An acidic, partly aromatic surface poses a mixed problem: a binder has to cover exposed rings and aliphatic side chains while giving hydrogen-bond partners to the carboxylates and amides among them. Here that surface belongs to a DUF4279 domain-containing protein from Bacteroidota, and the binder is a 113-residue nanobody. All structures and binding changes described are computed predictions, not experimental observations.

Target: MKYQNLYIDFEPSWETYNKVTEIIGRIPQKHEKSEFDETNEPSTWWLQLLEDEENDIYVDFINVFMDLLEPKFDKLKNIGIEKENILIWLVYEYEQQCALGFNPKELERLGKNGIALNIDCHERRK

Starting nanobody: QVQLVESGGGLVQPGRSLRLSCAASGYTIEYYIMAWYRQAPGKQRELVASITWGSNAVYADSVKGRFTISRDNGKNTVYLQMNSLKPEDTAVYYCNVENTDYWGQGTQVTVSS

Structure prediction before any mutation:
Amino acid sequence: MKYQNLYIDFEPSWETYNKVTEIIGRIPQKHEKSEFDETNEPSTWWLQLLEDEENDIYVDFINVFMDLLEPKFDKLKNIGIEKENILIWLVYEYEQQCALGFNPKELERLGKNGIALNIDCHERRK
Amino acid sequence: QVQLVESGGGLVQPGRSLRLSCAASGYTIEYYIMAWYRQAPGKQRELVASITWGSNAVYADSVKGRFTISRDNGKNTVYLQMNSLKPEDTAVYYCNVENTDYWGQGTQVTVSS
């Protein structure tokens, strides 16, 4: 199973969190309750794209997230969010082999914008 | 092999300071949220502080203004500066990589007159 996540971090603030939601125009993933039992101010905002493993549908997640971000970098910067506050994650829960490939243009797009791609590749078990 | 090793705990008098360190090996912490938790006897483990990859920190209300979390990615290490310690800060302090099963073994902090 593959999960593709976009994370944005910032100084803890519901105001900033809500502004990010407005700027990006997407409903974020749920805020983790246990992390904020004593503190109600979020420091992260995130989206998840879920690939359907049963249907073997490829999601072009780098281009999907970059399409969301690129027109919004100036607005994000105006609320104190720089490109270094943005991470893209691929979490790959494999059964036999973790084989990944990226085309040169999507890698160039990440590198040109200074957006990190992080990969967590681990064996699925139970 | 991933290891998180806490150090800097000890016995101190109320009002004193301690600095905890969490050194990571076999794992680069650079793009992860790092956290300090604590567990007092008979209590549930609770979040003390966390710090994002962009150095944005969140604190439990009970430690705000007294504790400071920081990170040094070049040393692959996370710190907890604990000032104005109180008896209620007595606990085992654990380092954690958020959203993982990677935990340190803990370091004891005891604040007692």

Residues are numbered sequentially along each chain, not by an antibody scheme. At the start, the binder's CDR2 gathers around the target's Asp9, with Thr52, Asn56 and the Gly54 backbone hydrogen-bonding to it and Trp53 lying across Tyr7, Asn85 and Leu87. In CDR1, Tyr31 and Tyr32 cover the target's Leu87, Trp89, Ala116 and Asn118. Every change is made in the binder, and each design is built on and compared with the reference, the best design so far.

The first design combines S50F and A57T in CDR2. Ser50 has no stable contact with the target, and Ala57 only grazes the target's Pro12. Predicted binding is diminished, and the reference stays. The variant cannot be placed reliably on the target. Added bulk may be responsible, but neither change is tested alone.

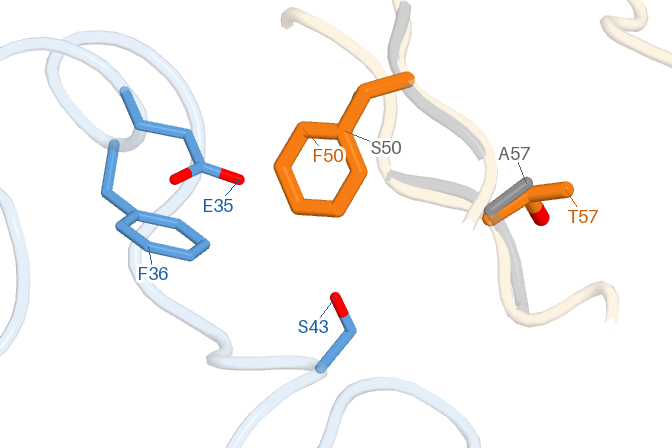
S50F and A57T laid onto the earlier pose near the target's Glu35, Phe36 and Ser43, with old side chains gray, new ones orange and target residues blue. The close-ups each come from a single predicted structure, whose polar contacts are dashed; a bond that most other predictions lack is treated as absent in the text.

G54R adds a side chain in CDR2 where glycine offers only a backbone hydrogen bond to the target's Asp9. Its predicted affinity is higher, and it becomes the reference. Arg54 keeps that bond and lies against the target's Asp9, Glu84 and Asn85, while neighboring contacts adjust. A long, positive side chain plausibly suits this acidic patch, although no salt bridge appears.

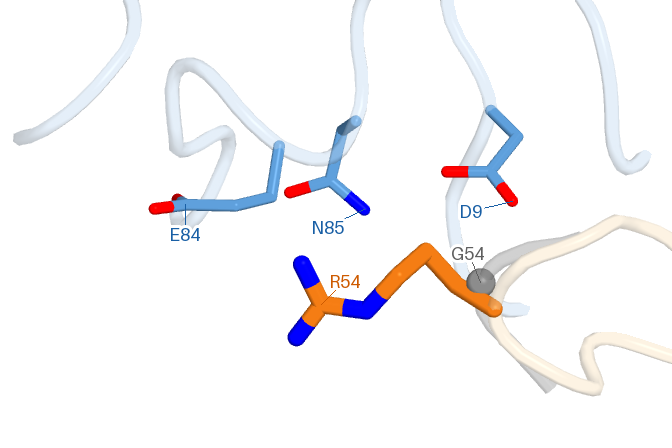
G54R beside the target's Asp9, Glu84 and Asn85.

Y31L replaces a CDR1 tyrosine that rests on the target's Ala116 and hydrogen-bonds through its backbone to Asn118. Modelled binding goes down sharply, so the change is set aside. No dependable pose emerges, leaving no contacts to explain why leucine fares badly in this background.

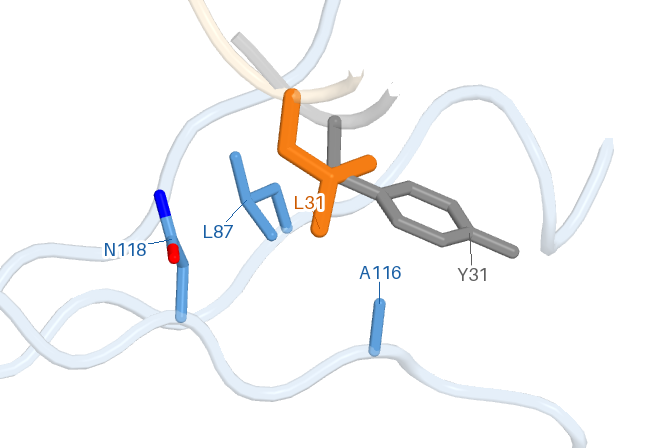
Y31L with the target's Leu87, Ala116 and Asn118.

T100A trims a CDR3 threonine that leans on the target's Trp89. The complex is predicted to be tighter, and this design becomes the reference. Ala100 makes no lasting contact, so the contacts do not explain the gain. Removing a branched side chain may let the short loop settle more easily.

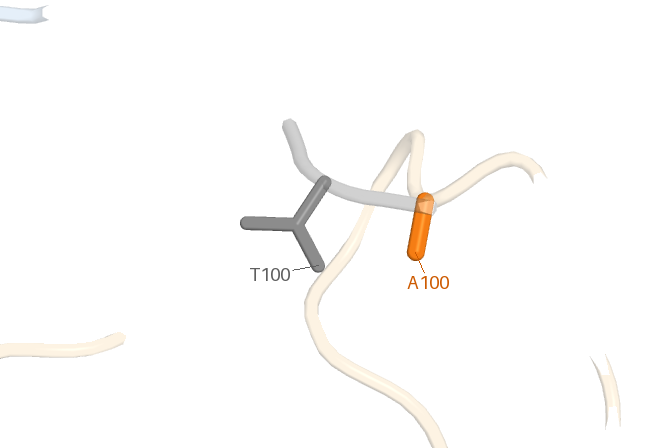
T100A, with the old binder laid onto the new pose and no target residue close enough to be drawn.

E98D shortens a CDR3 glutamate that forms a salt bridge with the target's Lys33. In the prediction this hurts binding, and Glu98 is retained. Asp98 has no persistent partner, the pose shifts, and hydrogen bonds from the binder's Asn56 and Lys64 to the target's Glu11 backbone and Asn40, respectively, disappear. The same charge on a shorter arm probably cannot reach the lysine.

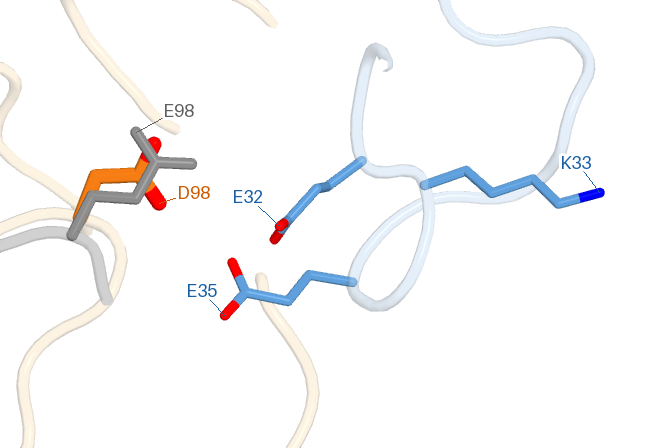
E98D near the target's Glu32, Lys33 and Glu35.

N56D alters a CDR2 asparagine that hydrogen-bonds to the target's Asp9 and the Glu11 backbone and lies along Phe10 and Glu11. It greatly impairs predicted binding and is dropped. The variant finds no reliable position. Aspartate is similar in shape but lacks the amide donor, and it would probably be repelled by the acids on either side.

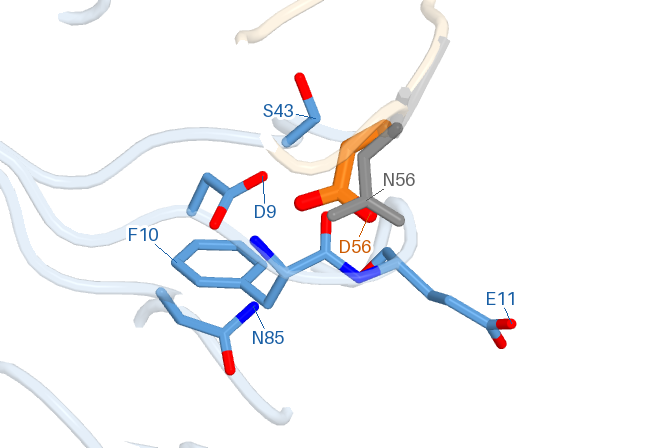
N56D laid onto the earlier pose among the target's Asp9, Phe10 and Glu11.

Y27Q exchanges a CDR1 tyrosine that has no regular contact with the target. Computed binding is enhanced, making this the reference. Gln27 just brushes the target's Ile119. Elsewhere, the binder's Tyr102 comes to rest on the target's Asp120, while Tyr31 and Lys64 each lose a hydrogen bond. So light a new contact suggests an indirect benefit, perhaps in how the loops sit.

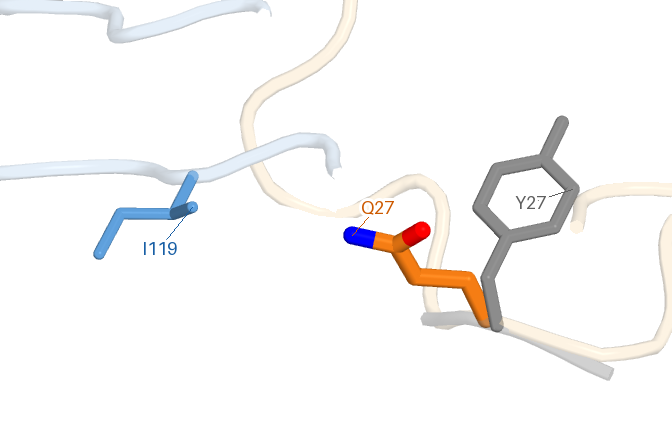
Y27Q next to the target's Ile119.

R54Y puts a ring in place of the arginine lying against the target's Asp9 and Glu84. Predicted affinity is far lower, and Arg54 stays. With no trustworthy pose to inspect, the reason is an inference: a rigid, neutral ring probably suits this acidic spot less than either a flexible cation or no side chain at all.

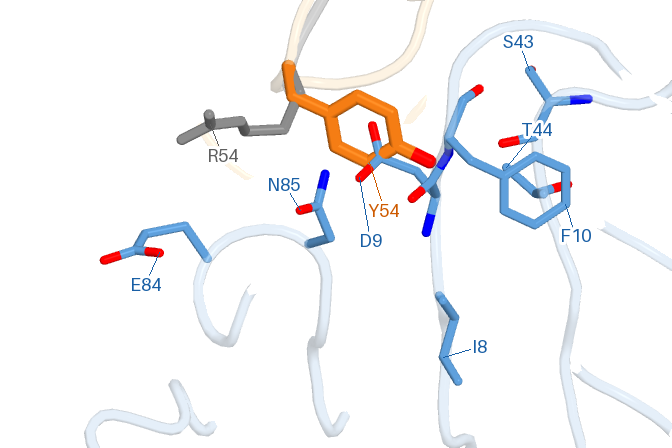
R54Y laid onto the earlier pose near the target's Asp9, Glu84 and Asn85.

The next design pairs Y31L with Y102H. Tyr31 now sits on the target's Leu87 and Asn118, and Tyr102, in CDR3, touches and hydrogen-bonds to Asp120. Modelled binding goes up, and both changes enter the reference. Leu31 keeps the tyrosine's contacts, while His102 hydrogen-bonds to the target's Asp120 and Arg125 and lies against His122. Imidazole can both donate and accept, which may suit that mixed patch. Credit cannot be divided, particularly since Y31L alone fared badly in an earlier background.

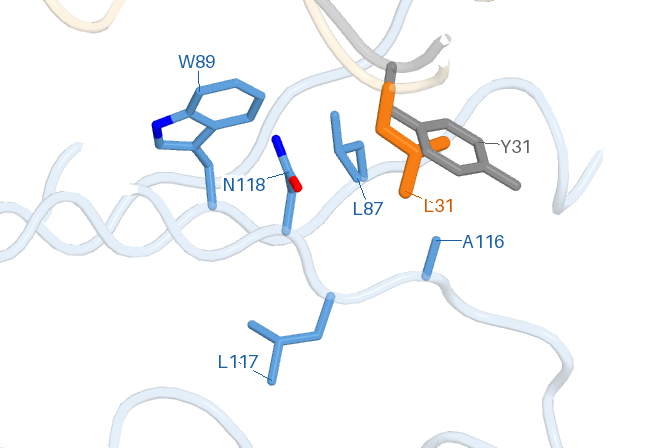
Y31L among the target's Leu87, Trp89, Ala116 and Asn118.

N99D and A100P come together in CDR3, where Asn99 lies on the target's Tyr7 and Trp89 and Ala100 now touches Asp120. The complex is predicted to be much weaker, and neither change is kept. Asp99 hydrogen-bonds to the target's Tyr3, Asn5 and Tyr7, and Pro100 meets Trp89 and Asp120. However, the binder's Tyr32 and His102 lose their hydrogen bonds to Asp120, and His102 leaves His122. The new contacts may come at the cost of a distorted loop.

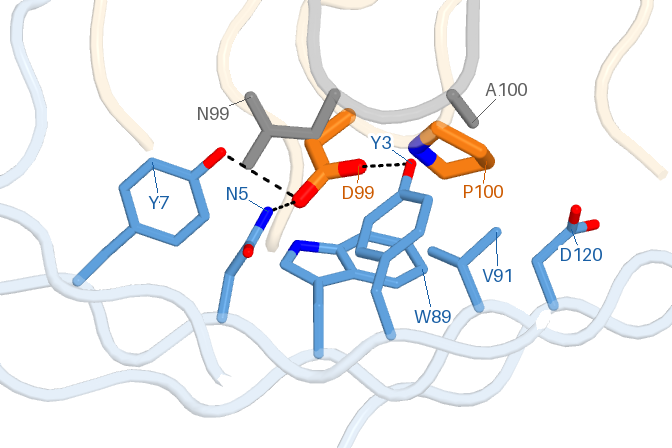
N99D and A100P with the target's Tyr3, Asn5, Tyr7, Trp89 and Asp120.

A100V enlarges the same alanine beside the target's Asp120. This appears to hurt binding in the model, so alanine remains. Val100 still touches Asp120, but the binder's His102 loses its hydrogen bond there and its contact with the target's His122. Valine branches like the original threonine, which suggests that this position prefers a small, unbranched residue.

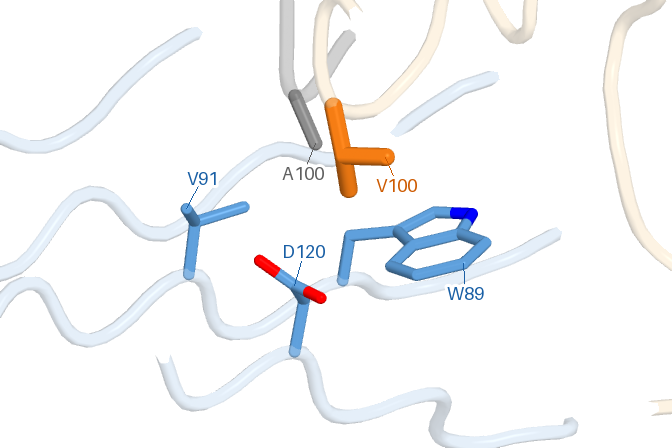
A100V near the target's Trp89, Val91 and Asp120.

L31V and H102Y replace the leucine on the target's Leu87 and Asn118 and the histidine engaging Asp120, His122 and Arg125. Together they impair predicted binding, and the reference holds. Val31 touches the target's Trp89 and Asn118 but no longer Leu87, while Tyr102 keeps only Asp120 as a partner. Either loss could account for the result.

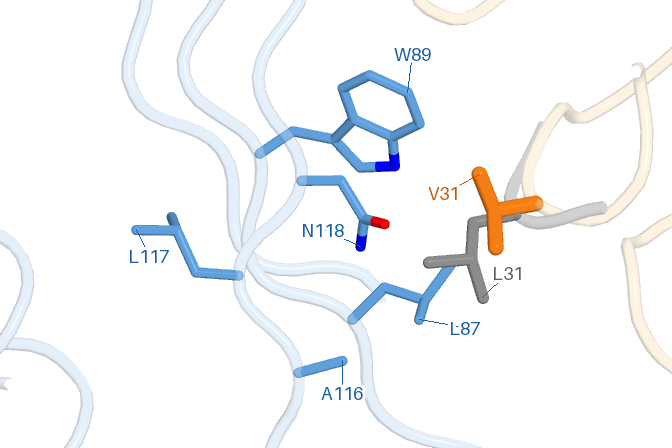
L31V with the target's Leu87, Trp89 and Asn118.

R54Y is next combined with N99F. Arg54 lies against the target's Asp9 and Glu84, and Asn99 against Tyr7 and Trp89. Computed binding is greatly diminished, and both changes are discarded. Tyr54 retains only Glu84, while Phe99 keeps Tyr7 and trades Trp89 for the target's Lys33 and Trp46. Because R54Y was already costly alone, this says little about phenylalanine.

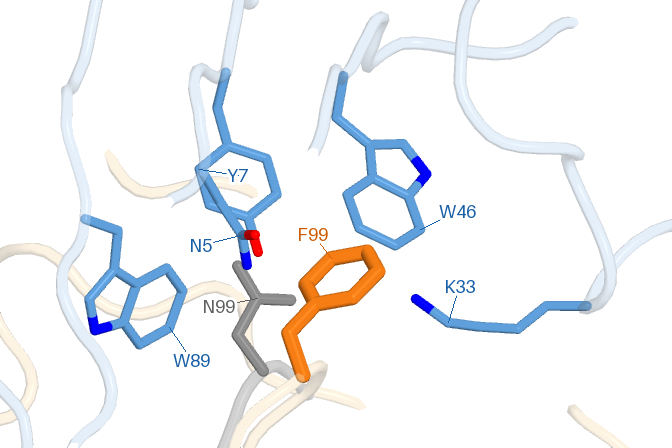
N99F among the target's Tyr7, Lys33, Trp46 and Trp89.

L31Y and N99G change the leucine on the target's Leu87 and Asn118 and the asparagine on Tyr7 and Trp89. Predicted affinity is much lower, leaving the reference in place. Tyr31 holds the leucine's contacts and adds Ala116, but Gly99 loses touch with the target, and the binder's Tyr32 and Ala100 let go of the target's Asp120. An emptied, more flexible CDR3 is a plausible cause, though it is not isolated.

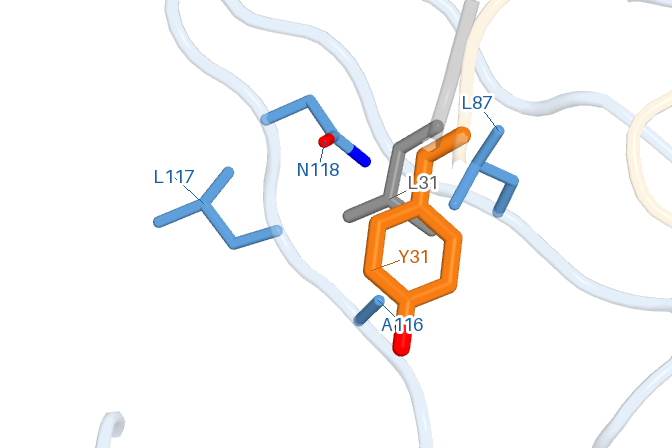
L31Y with the target's Leu87, Ala116 and Asn118.

Q27Y and H102Y restore two starting tyrosines. Gln27 skims the target's Ile119 and Asp120, and His102 engages Asp120, His122 and Arg125. Modelled binding falls steeply, so neither is carried forward. Tyr27 makes no sustained contact, Tyr102 only grazes Asp120 and His122, and the binder's Tyr32 and Ala100 lose Asp120 as well. The two rings together seem to loosen this edge of the interface.

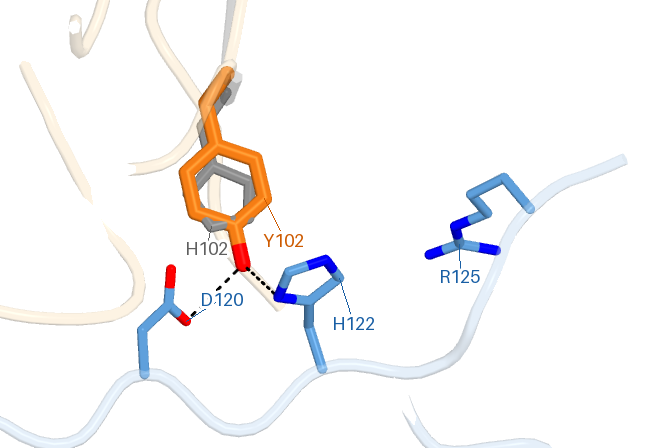
H102Y beside the target's Asp120, His122 and Arg125.

T28S and Y32S shrink two CDR1 residues. Thr28 has no stable target contact, whereas Tyr32 lies on the target's Trp89 and hydrogen-bonds to Asp120. The complex is predicted to be tighter, and this becomes the reference. Ser28 remains unengaged and Ser32 scarcely meets Trp89, but the binder's Ala100 gains the target's Val91, and Asn56 bonds to the Phe10 backbone. Less bulk may allow closer seating, although the contacts explain little and neither change is tested alone.

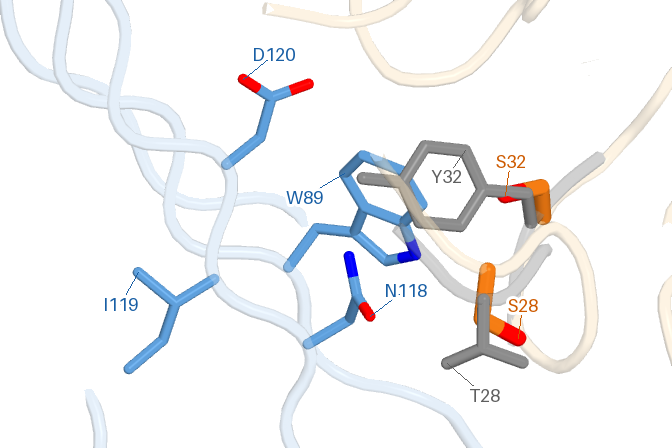
Y32S and T28S near the target's Trp89, Asn118, Ile119 and Asp120.

Q27D and S32R introduce charges in CDR1. Gln27 lightly contacts the target's Trp89 and Asn118 through Asp120, and Ser32 brushes Trp89. The pair is predicted to hurt binding badly and is dropped. Arg32 lies on Trp89 and forms a salt bridge with Asp120, but Asp27 has no lasting partner. The binder's Leu31 loses its backbone bond to Trp89, and Trp53 and Asn99 leave the target's Ile86 and Tyr7, respectively. Crowding by arginine or repulsion between Asp27 and Asp120 could outweigh the bridge.

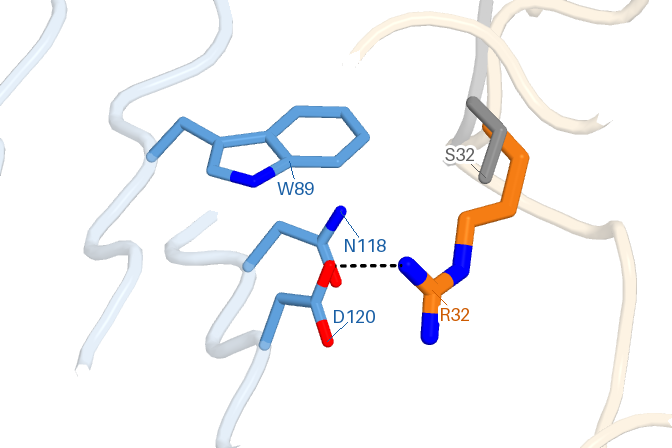
S32R with the target's Trp89, Asn118 and Asp120.

L31S removes a leucine side chain covering the target's Leu87, Ala116 and Asn118, at a position whose backbone hydrogen-bonds to Trp89. It impairs computed binding, and leucine stays. Ser31 preserves the backbone bond but none of the side-chain packing, so covering this largely nonpolar patch probably matters in the present background.

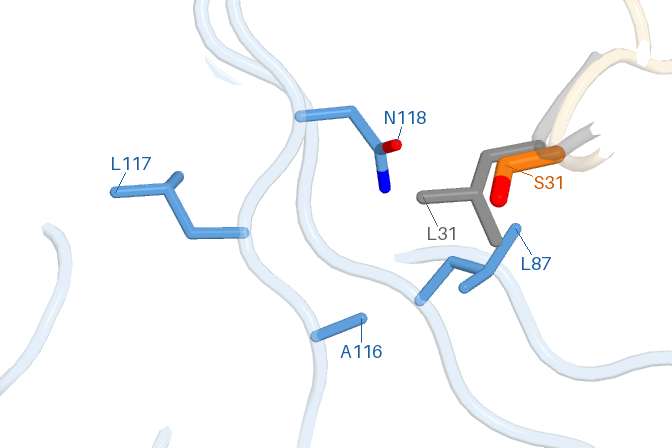
L31S facing the target's Leu87, Ala116 and Asn118.

T52N replaces the CDR2 threonine that sits against the target's Asp9 and hydrogen-bonds to it. Predicted binding is strongly diminished, and the reference is unchanged. The nanobody adopts a different pose, with Asn52 bonding to the backbone of the target's Leu50. The longer amide probably cannot reproduce the hydroxyl's geometry at Asp9.

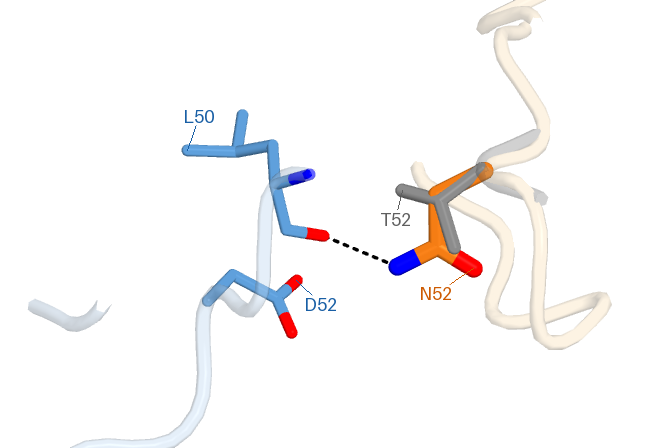
T52N, with the old binder laid onto the new pose, near the target's Leu50 and Asp52.

The best design overall is the one that introduced T28S and Y32S, and it also carries Y27Q, Y31L, G54R, T100A and Y102H. It is predicted to bind far better than the start, with a confidently modelled interface.

Final nanobody: QVQLVESGGGLVQPGRSLRLSCAASGQSIELSIMAWYRQAPGKQRELVASITWRSNAVYADSVKGRFTISRDNGKNTVYLQMNSLKPEDTAVYYCNVENADHWGQGTQVTVSS

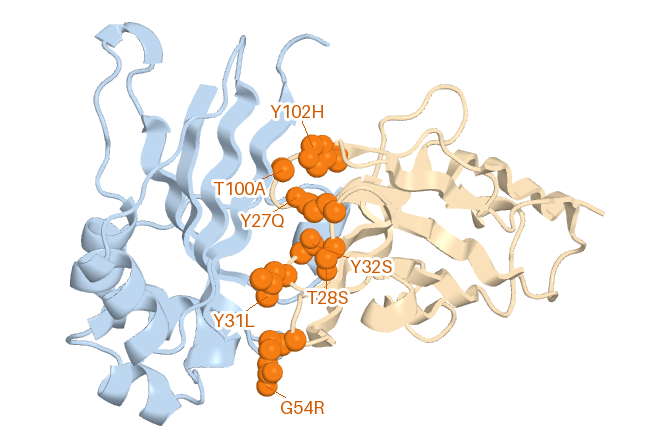
The final complex, with the target pale blue, the binder pale orange and side chains that differ from the start as orange spheres.

The predictions favor a binder anchored by CDR2 at the target's Asp9, with a threonine hydroxyl at position 52, an asparagine amide at 56 and a flexible, positive arginine at 54 reaching Glu84. The binder's Trp53 covers the target's Tyr7 and Asn85 through Leu87, while Val58, Tyr59 and the framework residues Leu47, Asp61 and Lys64 extend the interface toward the target's Pro12, Phe36, Thr39 and Asn40. These residues were never varied, so their roles rest on modelled contacts alone.

Across the target's Leu87 to Arg125, the predictions favor modest side chains: glutamine at binder position 27, alanine at 100 and histidine at 102 facing Asp120 and His122. Position 31 needs enough nonpolar bulk to cover the target's Leu87, though leucine's success depends on its background. Serines at 28 and 32 are supported only as a pair. Glu98 is worth keeping at full length, and so is Asn99, although it was only replaced alongside other changes.

The changes to avoid are an acid at binder position 56, tyrosine at 54, asparagine at 52, a shorter acid at 98, serine at 31 and branching at 100. A new hydrogen bond or salt bridge is a poor guide here if it disturbs the contacts already in place.